Interviewer: The target is a DUF600 domain-containing protein from Pseudomonas: MTEDKIYQRLGQLLVDEAPESAMRVIVDVELSPEDDHCQLLFDYVDGKGERDWFSPSSGEVDRIVMNSLVALRKLHRAQNLTAGLPAWNACEIAMDIVGGKLEIDFRYDETLYLQTD

The starting antibody Fv is: VH: QVQLVQSGAEVKKPGASVKVSCKASGYTSTSYYINWVRQAPRQGLEWMGMIKFSSGYPRYAQKFKDRVTMTRDTSTSTVYMELSSLRSEDTAVYYCARLPLAPWIPNGGDYWGQGTLVTVSS VL: DIVMTQTPLSLSVTPGQPASISCRSSESVVAFPGVQKLYWYLHKPGQPPQLLIYLASNRASGVPDRFSGSGSGTDFTLKISRVEAEDVGVYYCMQRLKLPYTFGGGTKVEIK

Structure prediction before any mutation:
């Protein structure tokens, strides 16, 4: 699956899952180095600019998001940018419901691997 | 090492507000969540909400949404939880905690503040 | 909200004997691809809650091997193979699958 097709799938999924009042959906993501765990938090912003959280309709939504992000990270690893470390371990997905535009802001948060000792 | 240090105990009258602070030390990243959990006398533990330190964006339990405000100060590595329109039922020990969102943090466990007793009495 | 129900409400245990605590959730706490978002805590007076078990069955760092967690889906069990004096306190299960995060009502463990 190409990167563009991954973005299209994620965008359509978030449109389908968005609360009726949502103008924007935000998904805060942490993805394990082994591609076997994902933490997802879903928020929306309504027409008044108020932000709140929501739960997706089923665990199938979580599965599709995680699998899409794993596929995307595998494409990014093929660039050999991190010498065996994941290209990123966190991201924020932002779907503009009105404009139909999805953006993903990737980051590498080294504290997600650090123990405090 | 990470430590969470909370502000001291408070006594309030019904209808007042309380603002509890939680200072994080030993931590260089801003990409973490601070959760707030309380325990009233003879009651169980109750999650109130969380705030992402980097964005300052909070998520509240519905029960508290209209009365709670969570904020942070990046310059002091401190988060705040303010509870307004206090009632006697809000008498509790309030804890801040870093609860890892992801299970893959090695040797990772929770980090909890020492707790702040808030007493609401007339 | 996911309701977490613990049984029993209290246990009085002879030292060295086993203890077993049940936690039942009102809906599955399983995250894809099969991760049980279920946690066990011990809460002693004057101390913050102590994490014992994460993801249903994994002991947290420094927790003795007499503690074990099991279960899946909606039914979970914490076992203490031999209760010791330092194990006295209130035990809570917690789900961290869906906001709001929720705790069980607690199980008080005492020594006879």

Designer: Every structure and binding outcome here is a computational prediction, and none comes from an assay.

Interviewer: With each chain numbered sequentially, the first round is heavy-chain P106K, at a CDR-H3 proline that grazes target Q115. Is binding impaired?

Designer: No, it's predicted to be preserved. Lysine also only brushes Q115, and the parent sequence stays unchanged.

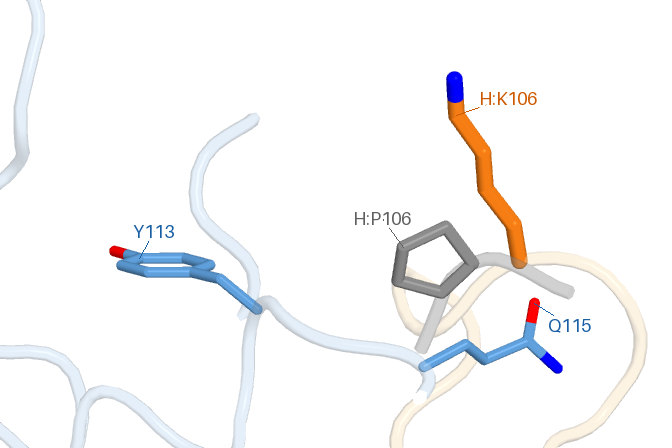
Heavy-chain P106K is shown with the old side chain gray, the new one orange, and target Y113 and Q115 blue. These views use one predicted model apiece and draw its polar contacts as dashes; the discussion ignores those that don't recur across predictions.

Interviewer: Heavy-chain A102R+G109K changes two CDR-H3 residues. The alanine has no steady contact, and the glycine skims target Q115. Does binding go down?

Designer: No, predicted binding goes up greatly, and this becomes the parent sequence. R102 forms a salt bridge with target E30 and rests against target L112, while K109 makes no lasting contact. A longer polar side chain at 102 plausibly suits this acidic patch, though this round cannot separate the mutations.

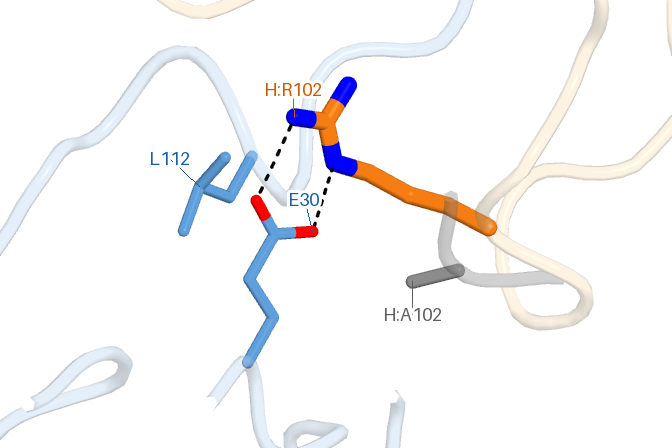
Heavy-chain A102R is shown with target E30 and L112.

Interviewer: Heavy-chain W104 lies against target E30, L31, S32, P33, H37 and Y113, and hydrogen-bonds to the L112 backbone. Tighter or looser after W104R?

Designer: Looser, as modelled. Arginine keeps Y113 and pairs with target E34, but the pose shifts and heavy-chain R102 loses its bridge to E30. A new charge pair apparently cannot replace the broad ring spanning two stretches of the target.

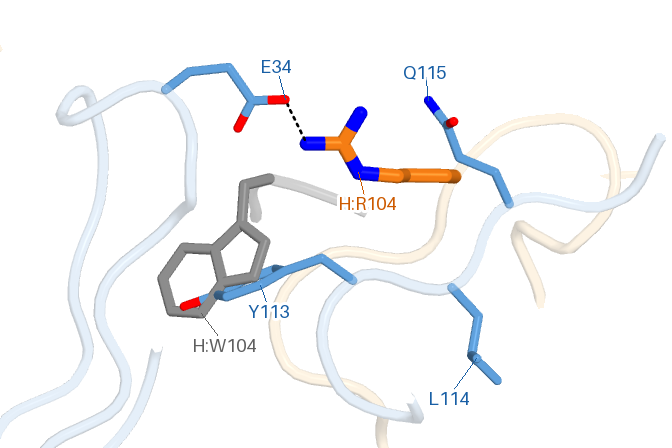
Heavy-chain W104R is shown with target E34 and Y113, the old binder laid onto the new pose.

Interviewer: In CDR-H1, heavy-chain Y27 just reaches target D117. Does Y27E push affinity up or down?

Designer: Neither direction, the prediction suggests. Glutamate finds no steady partner, so this position seems peripheral. The parent sequence keeps tyrosine.

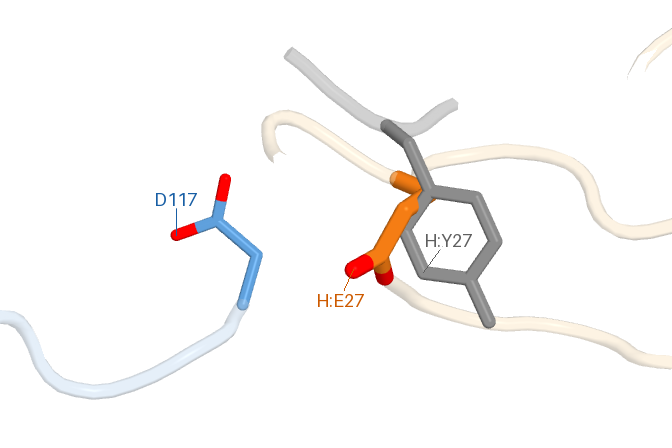
Heavy-chain Y27E is shown with target D117.

Interviewer: What would you expect from heavy-chain S31Y+W104Q? The CDR-H1 serine hydrogen-bonds to target D109, and the tryptophan has that broad footprint.

Designer: Expect weaker binding. In a shifted pose, Y31 leans on target R107 without the D109 bond, and Q104 retains only target Y113. Losing the ring probably hurts, but either mutation could contribute.

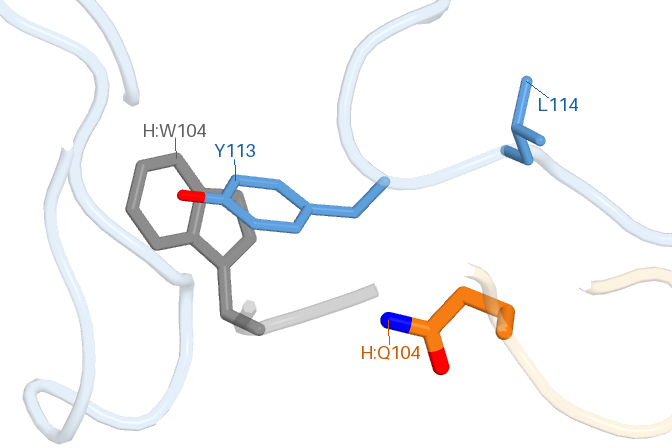
Heavy-chain W104Q is shown with target Y113 and L114, the old binder laid onto the new pose.

Interviewer: Heavy-chain W104F puts another aromatic ring at that site between target H37 and Y113. Is binding impaired?

Designer: Yes, severely, in the prediction. No reliable pose emerges, so there are no new contacts to interpret. Phenylalanine is smaller and lacks the indole NH, suggesting that tryptophan's size, its bond to the target L112 backbone, or both matter.

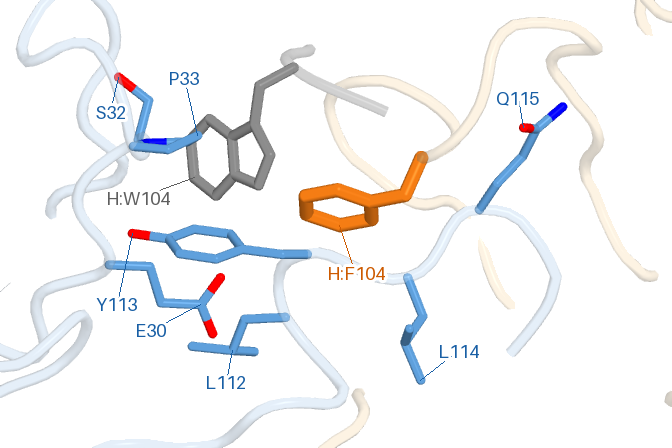
Heavy-chain W104F is laid onto the earlier pose, with target E30, S32, P33, L112 and Y113.

Interviewer: Heavy-chain P106K returns, now alongside R102 and K109. The proline still only grazes target Q115. Does binding go down?

Designer: No, it's predicted to go up, and the mutation joins the parent sequence. The K106 backbone hydrogen-bonds to Q115. Since the same mutation was neutral earlier, I infer that the altered loop lets lysine settle differently.

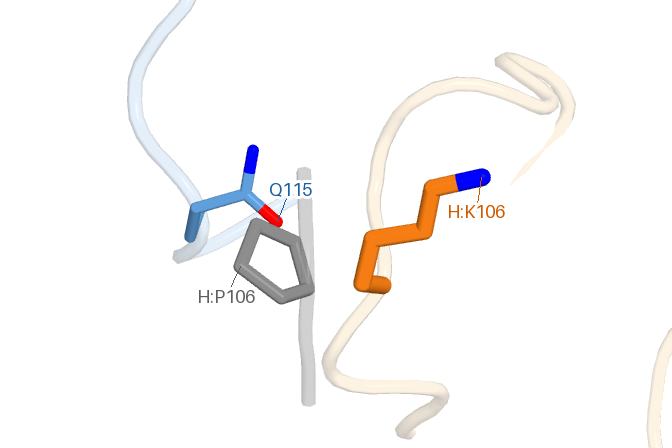
Heavy-chain P106K is shown with target Q115.

Interviewer: Light-chain F32, in CDR-L1, sits against R63 and M66 on a target helix. Tighter or looser after F32L?

Designer: Much looser, as computed. Leucine touches target D36, H37, M66, N67 and V70, but the pose moves and heavy-chain S31 loses its bond to target D109. The flat ring may hold an orientation that suits the rest of the interface.

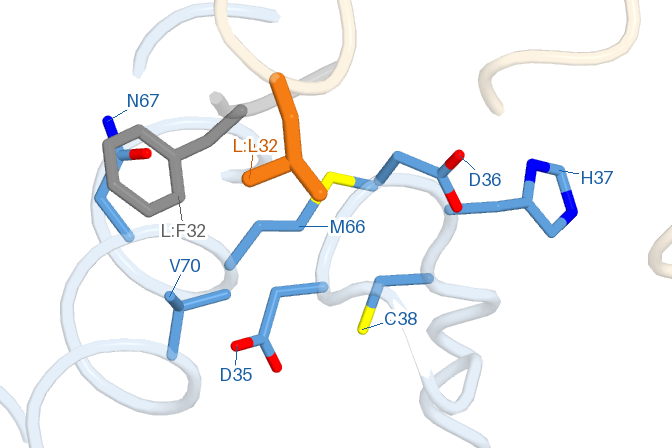
Light-chain F32L is shown with target D36, H37, M66, N67 and V70, the old binder laid onto the new pose.

Interviewer: Heavy-chain R102 bridges to target E30, and heavy-chain I105 rests on target Q115. Does R102S+I105A push affinity up or down?

Designer: Down, by prediction. Neither replacement holds a contact, and heavy-chain W104 loses target H37 and C38. The shorter side chains probably lack reach, though their separate costs are unclear.

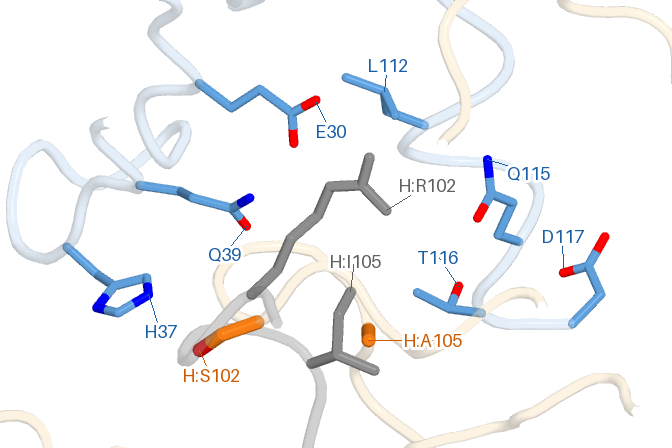
Heavy-chain R102S+I105A is shown with target E30, H37, L112 and Q115.

Interviewer: What would you expect from heavy-chain Y33S+K109R? The tyrosine covers L41 on a target strand, and the lysine brushes target D117.

Designer: Expect weaker binding. Neither new residue engages the target steadily. Small serine may leave a gap over the strand, but the arginine could also be responsible.

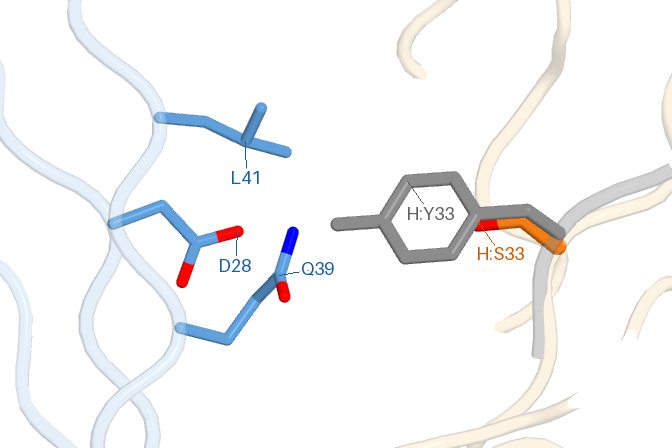
Heavy-chain Y33S is shown with target D28, Q39 and L41.

Interviewer: Light-chain R96, in CDR-L3, has no stable contact with the target. Is binding impaired by R96S?

Designer: Not at all; predicted binding is enhanced, and serine enters the parent sequence. It makes no steady contact either, so direct contacts don't explain the gain. Heavy-chain R102 and W104 gain packing against target L112, and heavy-chain I105 against target Y113, hinting at an indirect effect on CDR-H3.

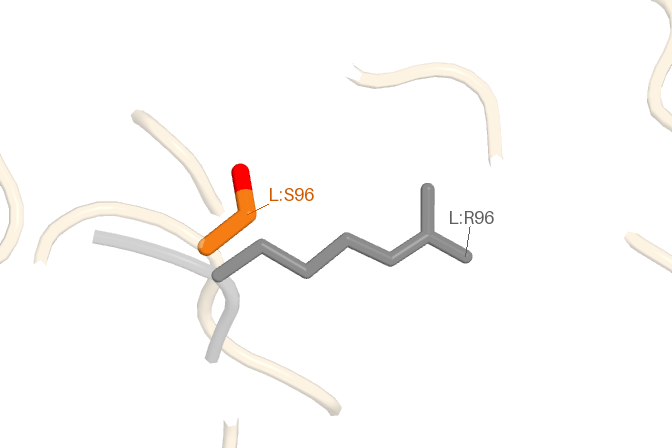
Light-chain R96S is shown, with no target residue near enough to draw.

Interviewer: Heavy-chain K106 bonds through its backbone to target Q115. After K106T, does binding go down?

Designer: Yes, it goes down in the prediction. Threonine loses that bond, although heavy-chain K109 gains a salt bridge with target D117. Threonine branches close to the backbone and may favor a different loop shape.

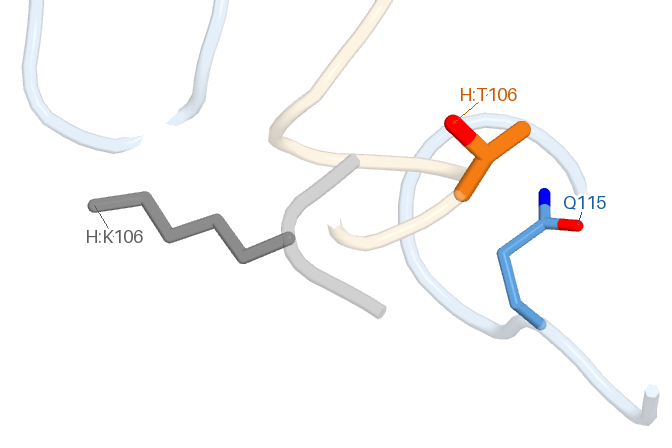
Heavy-chain K106T is shown with target Q115, the old binder laid onto the new pose.

Interviewer: Heavy-chain S31K+R102T replaces the serine bonded to target D109 and the arginine contacting target E30 and L112. Tighter or looser?

Designer: Far looser, as modelled. K31 forms a salt bridge with D109 and contacts target T111, L112 and Q115. However, T102 only skims the surface around E30, the pose shifts, and heavy-chain S29 loses target T111. The local gains seem not to repay the disruption, which either mutation might cause.

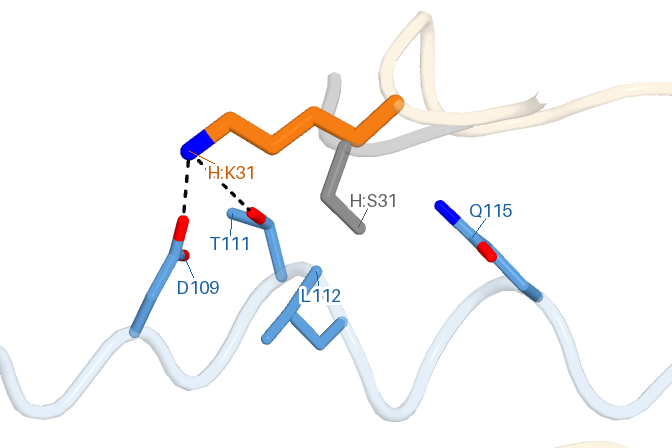
Heavy-chain S31K is shown with target D109, T111, L112 and Q115.

Interviewer: Heavy-chain I105 now lies against target Y113. Does I105G push affinity up or down?

Designer: Down, as computed. Glycine merely grazes target Q115, and heavy-chain W104 trades target P33 for L31 and C38. Removing the side chain likely sacrifices hydrophobic packing and makes the loop more flexible.

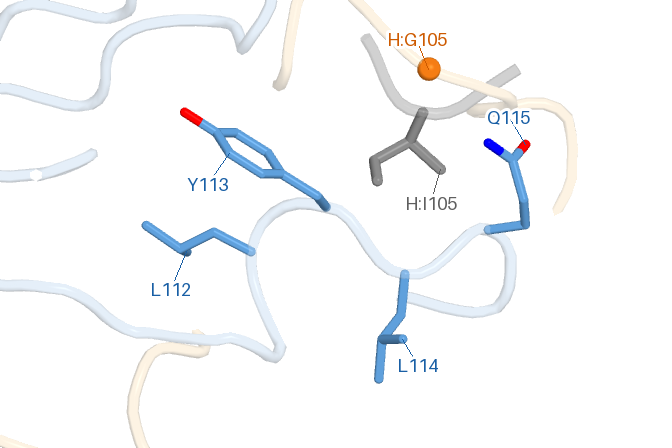
Heavy-chain I105G is shown with target Y113 and Q115.

Interviewer: What would you expect from heavy-chain Y33Q, again at the tyrosine over target L41?

Designer: Expect roughly unchanged binding, so the parent sequence stays. Glutamine has no steady contact, suggesting that the ring's packing is dispensable. Losing that contact alone is therefore unlikely to explain the Y33S+K109R result.

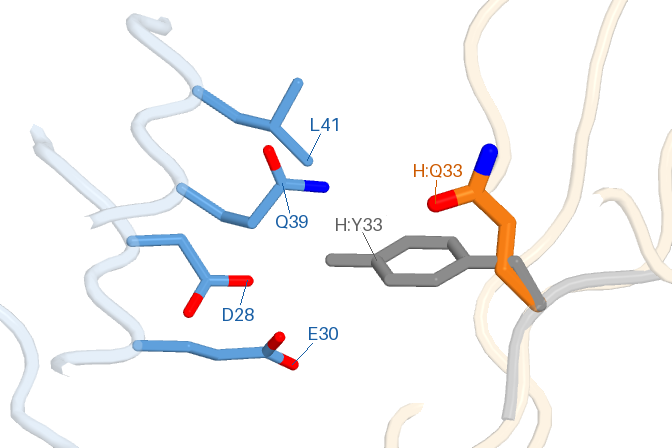
Heavy-chain Y33Q is shown with target D28, E30, Q39 and L41.

Interviewer: Heavy-chain R102A restores the starting alanine where arginine meets target E30 and L112. Is binding impaired?

Designer: Yes, predicted binding is greatly impaired. Alanine scarcely reaches target E30 and H37, and heavy-chain W104 loses target S32, P33 and its backbone bond to Q115. This isolates position 102 as important, perhaps partly because it helps seat the tryptophan.

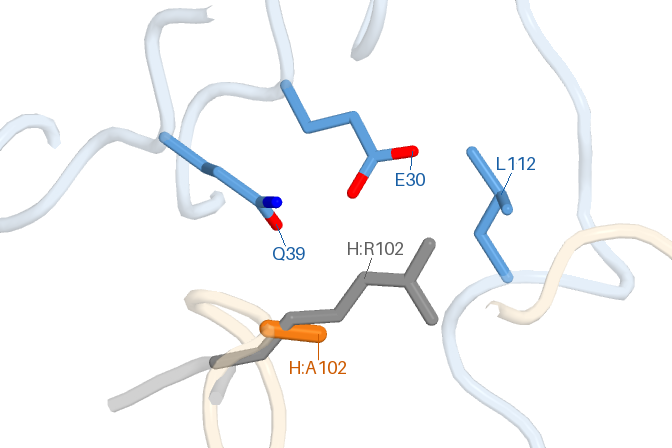
Heavy-chain R102A is shown with target E30, Q39 and L112.

Interviewer: Heavy-chain R102N replaces the same arginine at target E30 and L112. Does binding go down?

Designer: No, it's predicted to stay level, and the parent sequence keeps arginine. Asparagine only brushes target E30, Q39 and L112, yet heavy-chain W104 keeps its contacts. The salt bridge thus appears dispensable. A polar group that supports the loop may be enough, though the contacts don't fully explain it.

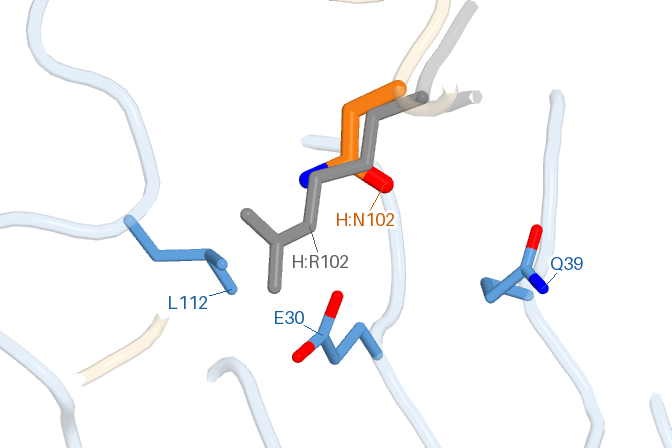
Heavy-chain R102N is shown with target E30, Q39 and L112.

Interviewer: Which design ranks best overall?

Designer: The one carrying heavy-chain A102R+P106K+G109K and light-chain R96S. It has a confidently modelled interface and is predicted to bind far better than the start. Its sequence is: VH: QVQLVQSGAEVKKPGASVKVSCKASGYTSTSYYINWVRQAPRQGLEWMGMIKFSSGYPRYAQKFKDRVTMTRDTSTSTVYMELSSLRSEDTAVYYCARLPLRPWIKNGKDYWGQGTLVTVSS VL: DIVMTQTPLSLSVTPGQPASISCRSSESVVAFPGVQKLYWYLHKPGQPPQLLIYLASNRASGVPDRFSGSGSGTDFTLKISRVEAEDVGVYYCMQSLKLPYTFGGGTKVEIK

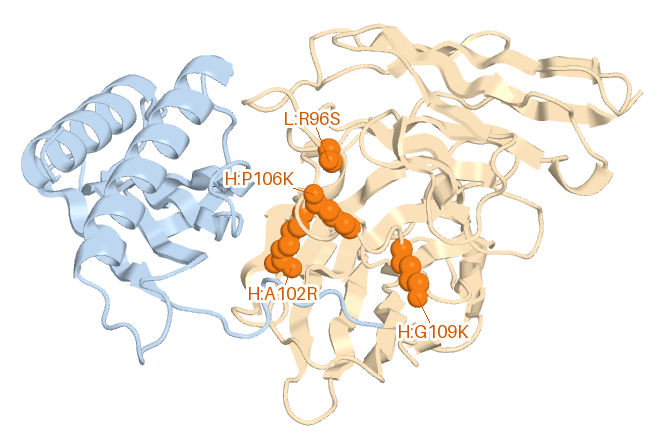
The final complex is shown with the target pale blue, the binder pale orange, and side chains that differ from the start as orange spheres.

Interviewer: What does this target want from a binder?

Designer: The predictions favor a CDR-H3 that spans the target's E30 to H37 stretch and its L112 to Q115 loop. On the heavy chain, that means tryptophan at 104, arginine or asparagine at 102, a hydrophobic side chain such as isoleucine at 105, and lysine at 106 once R102 and K109 are present. On the light chain, they favor phenylalanine at 32 against the target helix, and serine over arginine at 96.

Around that core, heavy-chain S31 bonds to target D109, and heavy-chain K52, R59 and K65 pair with target acids. Light-chain L99 and P100 cover target W53. None of these is varied alone, so their individual worth is unknown. Heavy-chain 27 tolerates glutamate, and 33 tolerates glutamine.

The predictions disfavor replacing heavy-chain W104, even with phenylalanine, and placing alanine at 102, glycine at 105 or threonine at 106. They also caution against judging a mutation by its new contacts, since every variant here that shifts the pose ranks lower despite gaining some.